A binder at this site has to cover two kinds of surface: helices bearing aromatic and aliphatic side chains, and a glycine-rich hairpin where acidic and basic residues sit close together. The target is an archaeal protein containing a PadR transcription regulator N-terminal domain, and the binder is an antibody Fv.

Target: MVKNHLDLIILRLLKSKPRWGYEVNLEIRDRFKVYLSAGTLYPLLHSMEEKGYLQAVWEAEGGRGRKVYRITPRGEEFLTAGARAAEEFLRRIQYEAEIGPFQQKHV

Starting design: VH: QVQLVQSGAEVKKPGASVKVSCKASGYTFTSYDMNWVRQAPGQGLEWMGEIFPEAGWPYYDEKFQGRVTMTRDTSISTAYMELSRLRSDDTAVYYCARGENKKKPTDDYWGQGTTVTVSS VL: DIQMTQSPSFLSASVGDRVTITCRASQSIDNFLAWYQQKPEKAPKRLIYKASNLDSGVPSRFSGSGSGTEFTLTISSLQPEDFATYYCQQLLDSPITFGQGTKLEIK

The two are predicted to dock like this:
Amino acid sequence: MVKNHLDLIILRLLKSKPRWGYEVNLEIRDRFKVYLSAGTLYPLLHSMEEKGYLQAVWEAEGGRGRKVYRITPRGEEFLTAGARAAEEFLRRIQYEAEIGPFQQKHV
Amino acid sequence: QVQLVQSGAEVKKPGASVKVSCKASGYTFTSYDMNWVRQAPGQGLEWMGEIFPEAGWPYYDEKFQGRVTMTRDTSISTAYMELSRLRSDDTAVYYCARGENKKKPTDDYWGQGTTVTVSS
Amino acid sequence: DIQMTQSPSFLSASVGDRVTITCRASQSIDNFLAWYQQKPEKAPKRLIYKASNLDSGVPSRFSGSGSGTEFTLTISSLQPEDFATYYCQQLLDSPITFGQGTKLEIK
Repeated sequence: MVKNHLDLIILRLLKSKPRWGYEVNLEIRDRFKVYLSAGTLYPLLHSMEEKGYLQAVWEAEGGRGRKVYRITPRGEEFLTAGARAAEEFLRRIQYEAEIGPFQQKHV
Repeated sequence: QVQLVQSGAEVKKPGASVKVSCKASGYTFTSYDMNWVRQAPGQGLEWMGEIFPEAGWPYYDEKFQGRVTMTRDTSISTAYMELSRLRSDDTAVYYCARGENKKKPTDDYWGQGTTVTVSS
Repeated sequence: DIQMTQSPSFLSASVGDRVTITCRASQSIDNFLAWYQQKPEKAPKRLIYKASNLDSGVPSRFSGSGSGTEFTLTISSLQPEDFATYYCQQLLDSPITFGQGTKLEIK
């Protein structure tokens, strides 16, 4: 489930604040207990940047650069639409389960 | 007075593993990244990876992924680098080096180096 | 990965000479570059950070310049103790990479 929605999860994390890729991976591990390799996460971030959902800038950390990602307005629209679609899907599943009295009688 | 003191020289056979320690003193250990750099005889400097001691999260150069493990013990301010499935071309001096702090440029500090010799 | 190429690989000069070592990055690294000096059987010592900033305790005859893809280390008046190998290092993005080194021999 978490891996099927990584793009929405990443956008949600970046909506709260800009983060560099290591911080994104750390948050996903801490919140969802899912470990992503650099070889999985960075191609996904690159793809999302190409789609215009993210933008990256380099920020200084002393003498070191860090590539920091932030959500774009297009990314926010995609996140909002994706969240609404997920909510509607769950609502329809629950509605069909609640309408089906045969399911409650299938004991 | 910042110090990085590494464990002593090691002689290993091909296929073995080596674990090098780097004990930090004189600064807040968790406030700085720790880097591992090696140098084969007569060769240049080769970055192996870094560890962020606060989170304990390593980042490895791809060429070492699957063979290297970087860890730390914050209770004794010590970083570790373990390299497995050693080959003769892993013969090198291994250094720890303190990385950057977010707030300001940092002074440069390196361990004294640990010579690892891999011979059959 | 960002490749760092130094030139020359070997340099022979006399005490008092002005010496310049060049480092080229395969892509822009802004000013995220350091210069190191290494003497035989010693750990490297950083001379310059952020392309042009002299580390404390480094003699003023050392200077760094450049940004983007091309950088120089200059020694304005070579001293006998400057016999060493010099490395540039990019710090923009992981994996961190070094130049192959420049061995400076004093005639």

Residues are numbered sequentially along each chain, not by an antibody scheme. All structures and binding effects here are computed, and none is a laboratory measurement.

When heavy-chain K102L is modelled, the complex is essentially unaffected. The CDR-H3 lysine lies against target E61, whereas leucine meets target W20 and R66, and heavy-chain W57 picks up target S37. This looks like an even trade, and the starting sequence remains the working design.

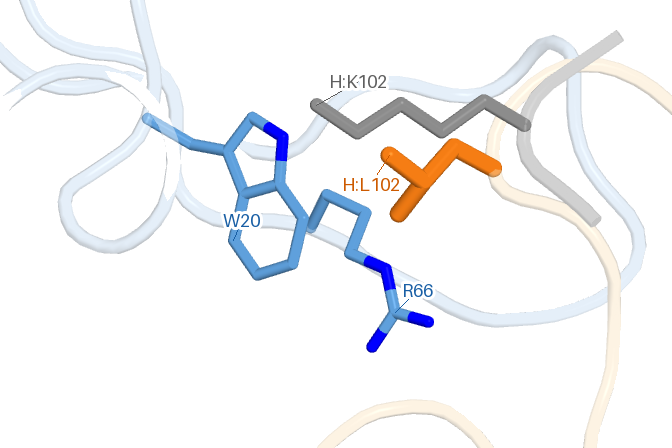
Heavy-chain K102L beside target W20 and R66, with the old side chain gray, the new one orange and target residues blue. Dashes in these pictures mark polar contacts in a single prediction; the text goes by what most predictions agree on, which may be fewer bonds.

The predicted effect of light-chain F32T on binding is negative. This CDR-L1 phenylalanine covers A60, G63, R64 and G65 of the target hairpin. The threonine mutant cannot be placed reliably, so lost coverage is only a likely explanation. F32 stays.

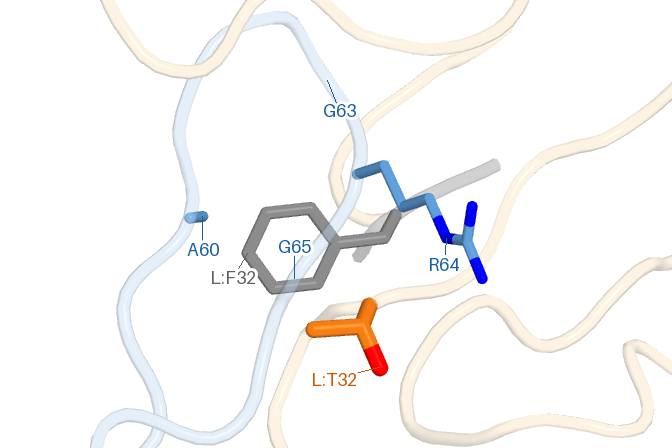
Light-chain F32T with target A60, G63, R64 and G65.

If light-chain D30Q is engineered in, the target is expected to find it a far tighter partner. The CDR-L1 aspartate has no stable contact, glutamine only grazes target W58, and heavy-chain A55 loses target L26. These contacts do not explain so large a gain. The mutant becomes the working design.

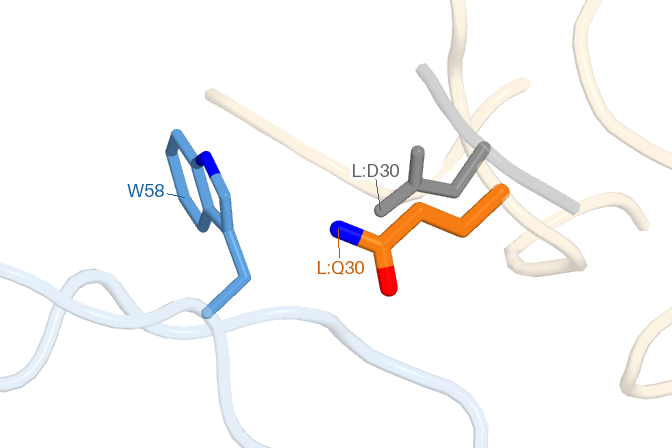
Light-chain D30Q near target W58.

Predicted binding by the light-chain F32L mutant trails that of the working design. Leucine still reaches target A60, G63 and R64 but gives up G65, and heavy-chain W57 loses target Y35. New hydrogen bonds from light-chain K50 to the backbone of target A60 and E61 do not compensate. Taken with threonine, this suggests that a broad, flat ring fits the hairpin better, and F32 is retained.

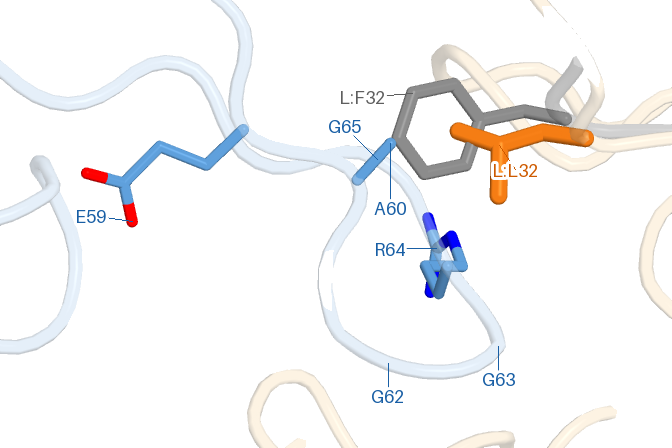
Light-chain F32L with target E59, A60 and G62 through G65.

Modelling heavy-chain E100H leaves the complex about as stable as before. Like glutamate, histidine at this CDR-H3 position hydrogen-bonds to the backbone of target G63 and rests against G63 and R64. The negative charge appears dispensable, but the mutation is not carried forward.

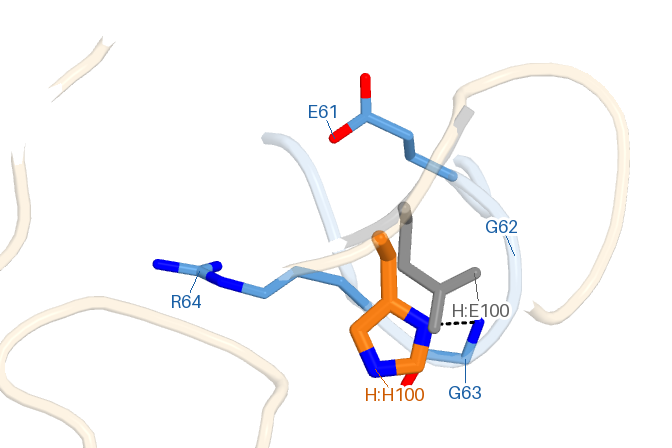
Heavy-chain E100H with target E61, G62, G63 and R64.

The computed effect of light-chain I96D is neutral. In CDR-L3, a nonpolar contact with target R64 becomes a salt bridge. However, that arginine loses its bridge to heavy-chain E50 and its hydrogen bond to light-chain S94, while light-chain F32 slips off target G63. The new acid seems merely to displace existing partners, and I96 stays.

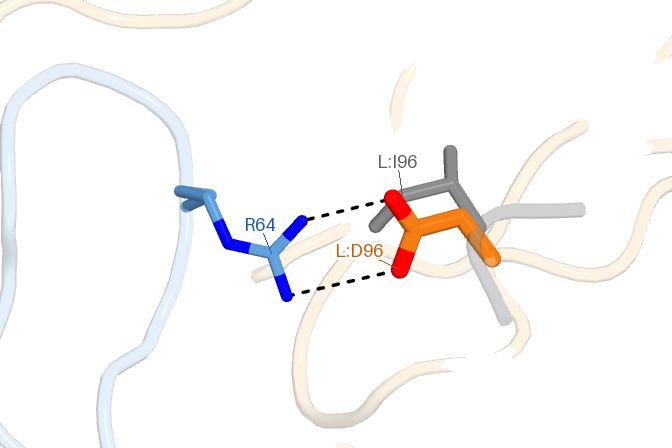
Light-chain I96D beside target R64.

With light-chain D93F built in, the antibody is predicted to be a far looser partner. Both side chains touch target W58 from CDR-L3, but contacts shift elsewhere. Heavy-chain D33 and E50 gain bridges to target R64 and R66 respectively, and heavy-chain Y59 meets target Y42. Meanwhile target Y35, R64 and G63 lose heavy-chain W57, heavy-chain E100 and light-chain K50 respectively. The bulky ring may disturb how the whole Fv sits, and it is dropped.

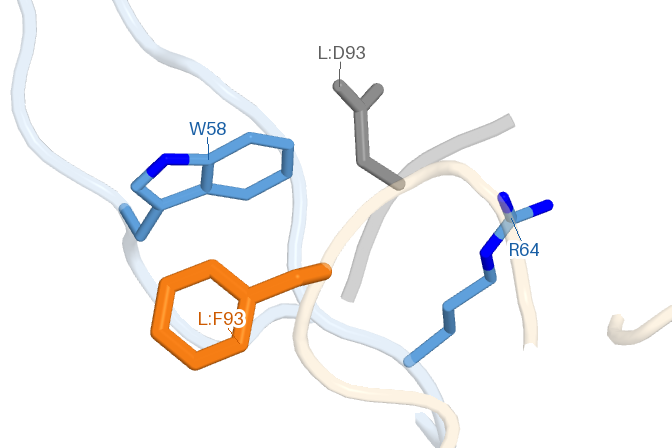
Light-chain D93F with target W58 and R64.

Modelled binding by heavy-chain E50N falls far behind that of the working design. The CDR-H2 glutamate forms a salt bridge with target R64, which a shorter, neutral amide cannot reproduce. That is the probable cost, although the mutant gives no dependable structure to confirm it. E50 stays.

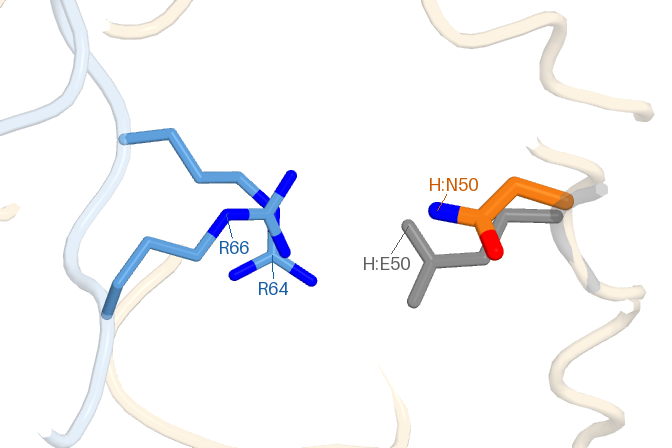
Heavy-chain E50N, overlaid on the earlier design's pose, with target R64 and R66.

When heavy-chain E100Y is modelled, the complex is strongly destabilized. The hydrogen bond to the target G63 backbone disappears along with the packing against G63 and R64, and tyrosine only brushes target R66. Since histidine is tolerated, size is a likelier problem than lost charge. The working design is unchanged.

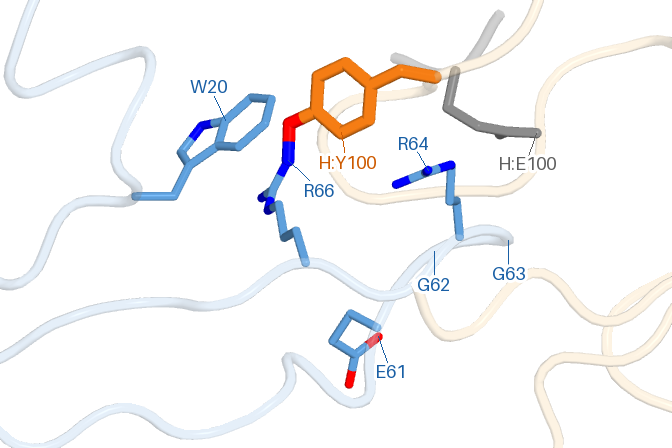
Heavy-chain E100Y with target W20, E61 through R64, and R66.

The predicted effect of heavy-chain D33R on binding is positive. The CDR-H1 aspartate pairs with target R66, while arginine pairs with target E61 and lies along R64 despite their like charge. Heavy-chain Y59 also gains target A38 and Y42, and heavy-chain K103 makes a main-chain hydrogen bond with target G62. The benefit may come from both the new pairing and these wider adjustments. The working design is now light-chain D30Q + heavy-chain D33R.

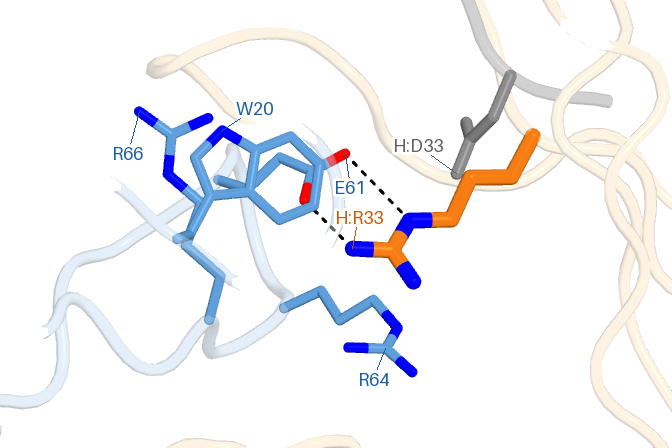
Heavy-chain D33R with target W20, E61, R64 and R66.

If heavy-chain K102L is introduced into this background, the target is expected to find it a much looser partner. The lysine's backbone now hydrogen-bonds to that of target G62, and the leucine mutant has no trustworthy placement. The same mutation was neutral earlier, so CDR-H3 may now sit in a way that tolerates it less well. K102 is kept.

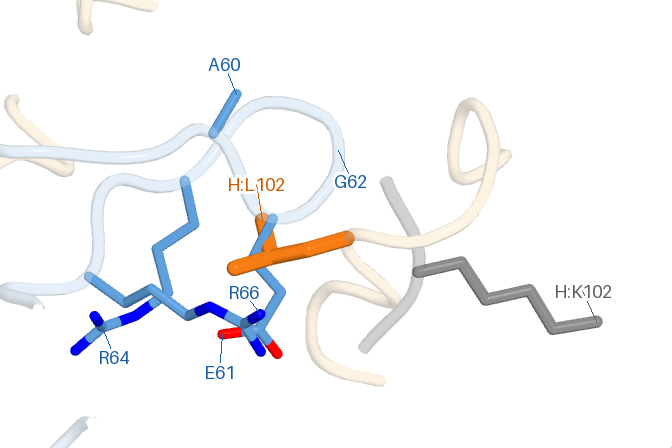
Heavy-chain K102L, overlaid on the earlier design's pose, with target A60, E61, G62, R64 and R66.

Computed binding by the light-chain S94Y mutant surpasses that of the working design. The CDR-L3 serine hydrogen-bonds to target R64. Tyrosine instead lies against both R64 and target Y42, and light-chain I96 regains its contact with R64. Spanning hairpin and helix with one ring plausibly outweighs the lost hydrogen bond. S94Y joins the working design.

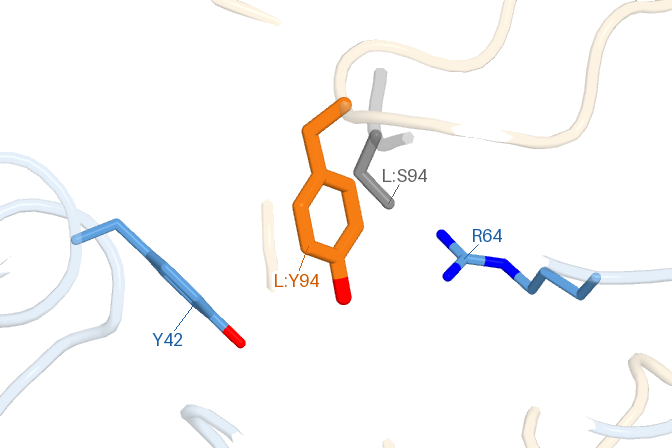
Light-chain S94Y with target Y42 and R64.

Modelling heavy-chain E100D leaves the stability of the complex much the same. Glutamate here touches target E61, G62 and R64, while the shorter aspartate keeps G62 and hydrogen-bonds to the G63 backbone. The turn seems to accept either arrangement, and E100 remains.

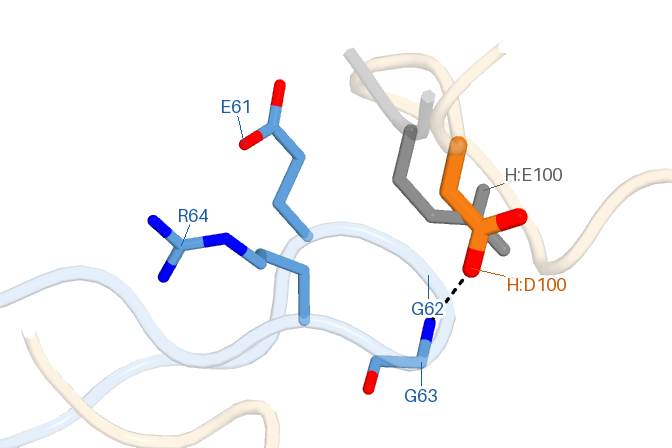
Heavy-chain E100D with target E61, G62, G63 and R64.

The predicted effect of heavy-chain W57R is strongly negative. This CDR-H2 tryptophan nestles among target G21, Y22, N25, Y35, S37, A38, L41 and Y42, and hydrogen-bonds to the backbone of L36. Arginine retains only Y22 and Y35 and brings its charge near target R29, while light-chain Y94 loses target Y42. A flexible cation apparently cannot fill the space of the indole, so W57 stays.

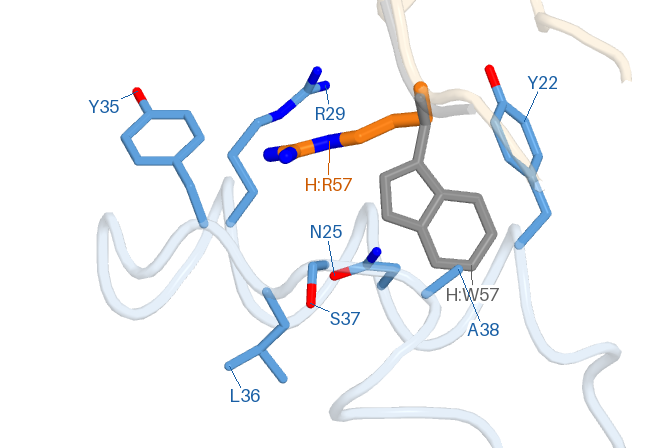
Heavy-chain W57R with target Y22, N25, R29 and Y35 through A38.

If heavy-chain R33E is engineered in, the target is expected to find it an essentially unchanged partner. Arginine bridges to target E61 while close to the like-charged R64. Glutamate reverses this, bridging to target R64 and R66 while close to E61. Since arginine outdoes aspartate but only matches glutamate, reach may matter more than the sign of the charge, though the backgrounds differ. R33 is retained.

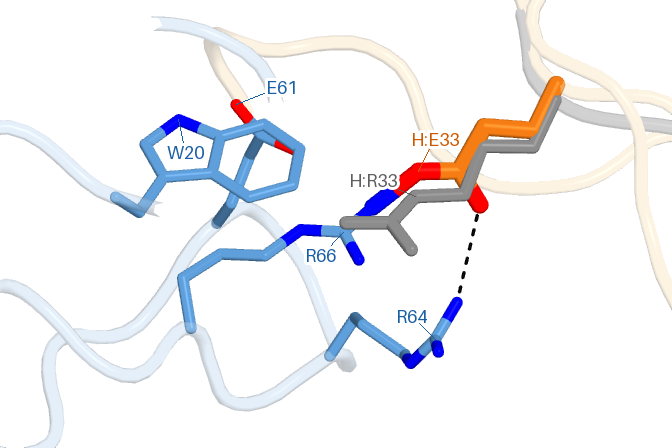
Heavy-chain R33E with target W20, E61, R64 and R66.

The best design of the series is light-chain D30Q + heavy-chain D33R + light-chain S94Y. It is predicted to bind far better than the start, and its interface is modelled with confidence.

Final design: VH: QVQLVQSGAEVKKPGASVKVSCKASGYTFTSYRMNWVRQAPGQGLEWMGEIFPEAGWPYYDEKFQGRVTMTRDTSISTAYMELSRLRSDDTAVYYCARGENKKKPTDDYWGQGTTVTVSS VL: DIQMTQSPSFLSASVGDRVTITCRASQSIQNFLAWYQQKPEKAPKRLIYKASNLDSGVPSRFSGSGSGTEFTLTISSLQPEDFATYYCQQLLDYPITFGQGTKLEIK

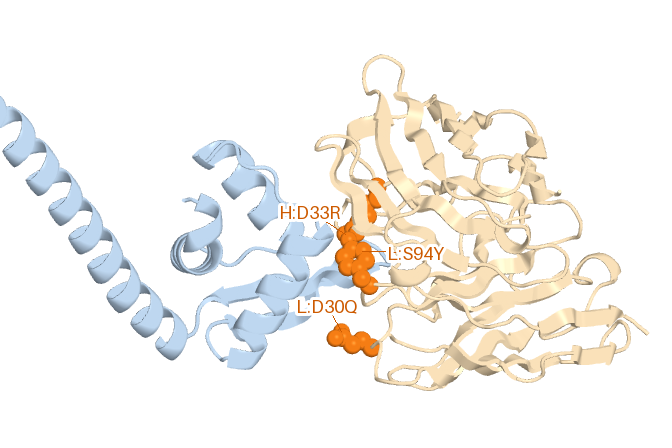
The whole final complex, with the target pale blue, the binder pale orange and side chains that differ from the start as orange spheres.

The predictions favor a binder that holds both the helices and the hairpin with aromatic rings. Heavy-chain W57 fills the helical site, flanked by heavy-chain F52 and Y59. Light-chain F32 covers the hairpin, and light-chain Y94 links the two surfaces through target Y42 and R64. Around the hairpin's charges, they favor glutamate at heavy-chain 50 facing target R64, and a long charged side chain of either sign at heavy-chain 33. Heavy-chain 100 accepts glutamate, aspartate or histidine, and light-chain 30 does much better with glutamine than aspartate, for reasons the contacts leave open.

They argue against threonine or leucine at light-chain 32, arginine at heavy-chain 57, asparagine at heavy-chain 50, and large rings at heavy-chain 100 or light-chain 93. An extra acid at light-chain 96 brings no predicted gain. Lysine is the safer choice at heavy-chain 102, where leucine is tolerated in the starting design but costly once that backbone engages target G62.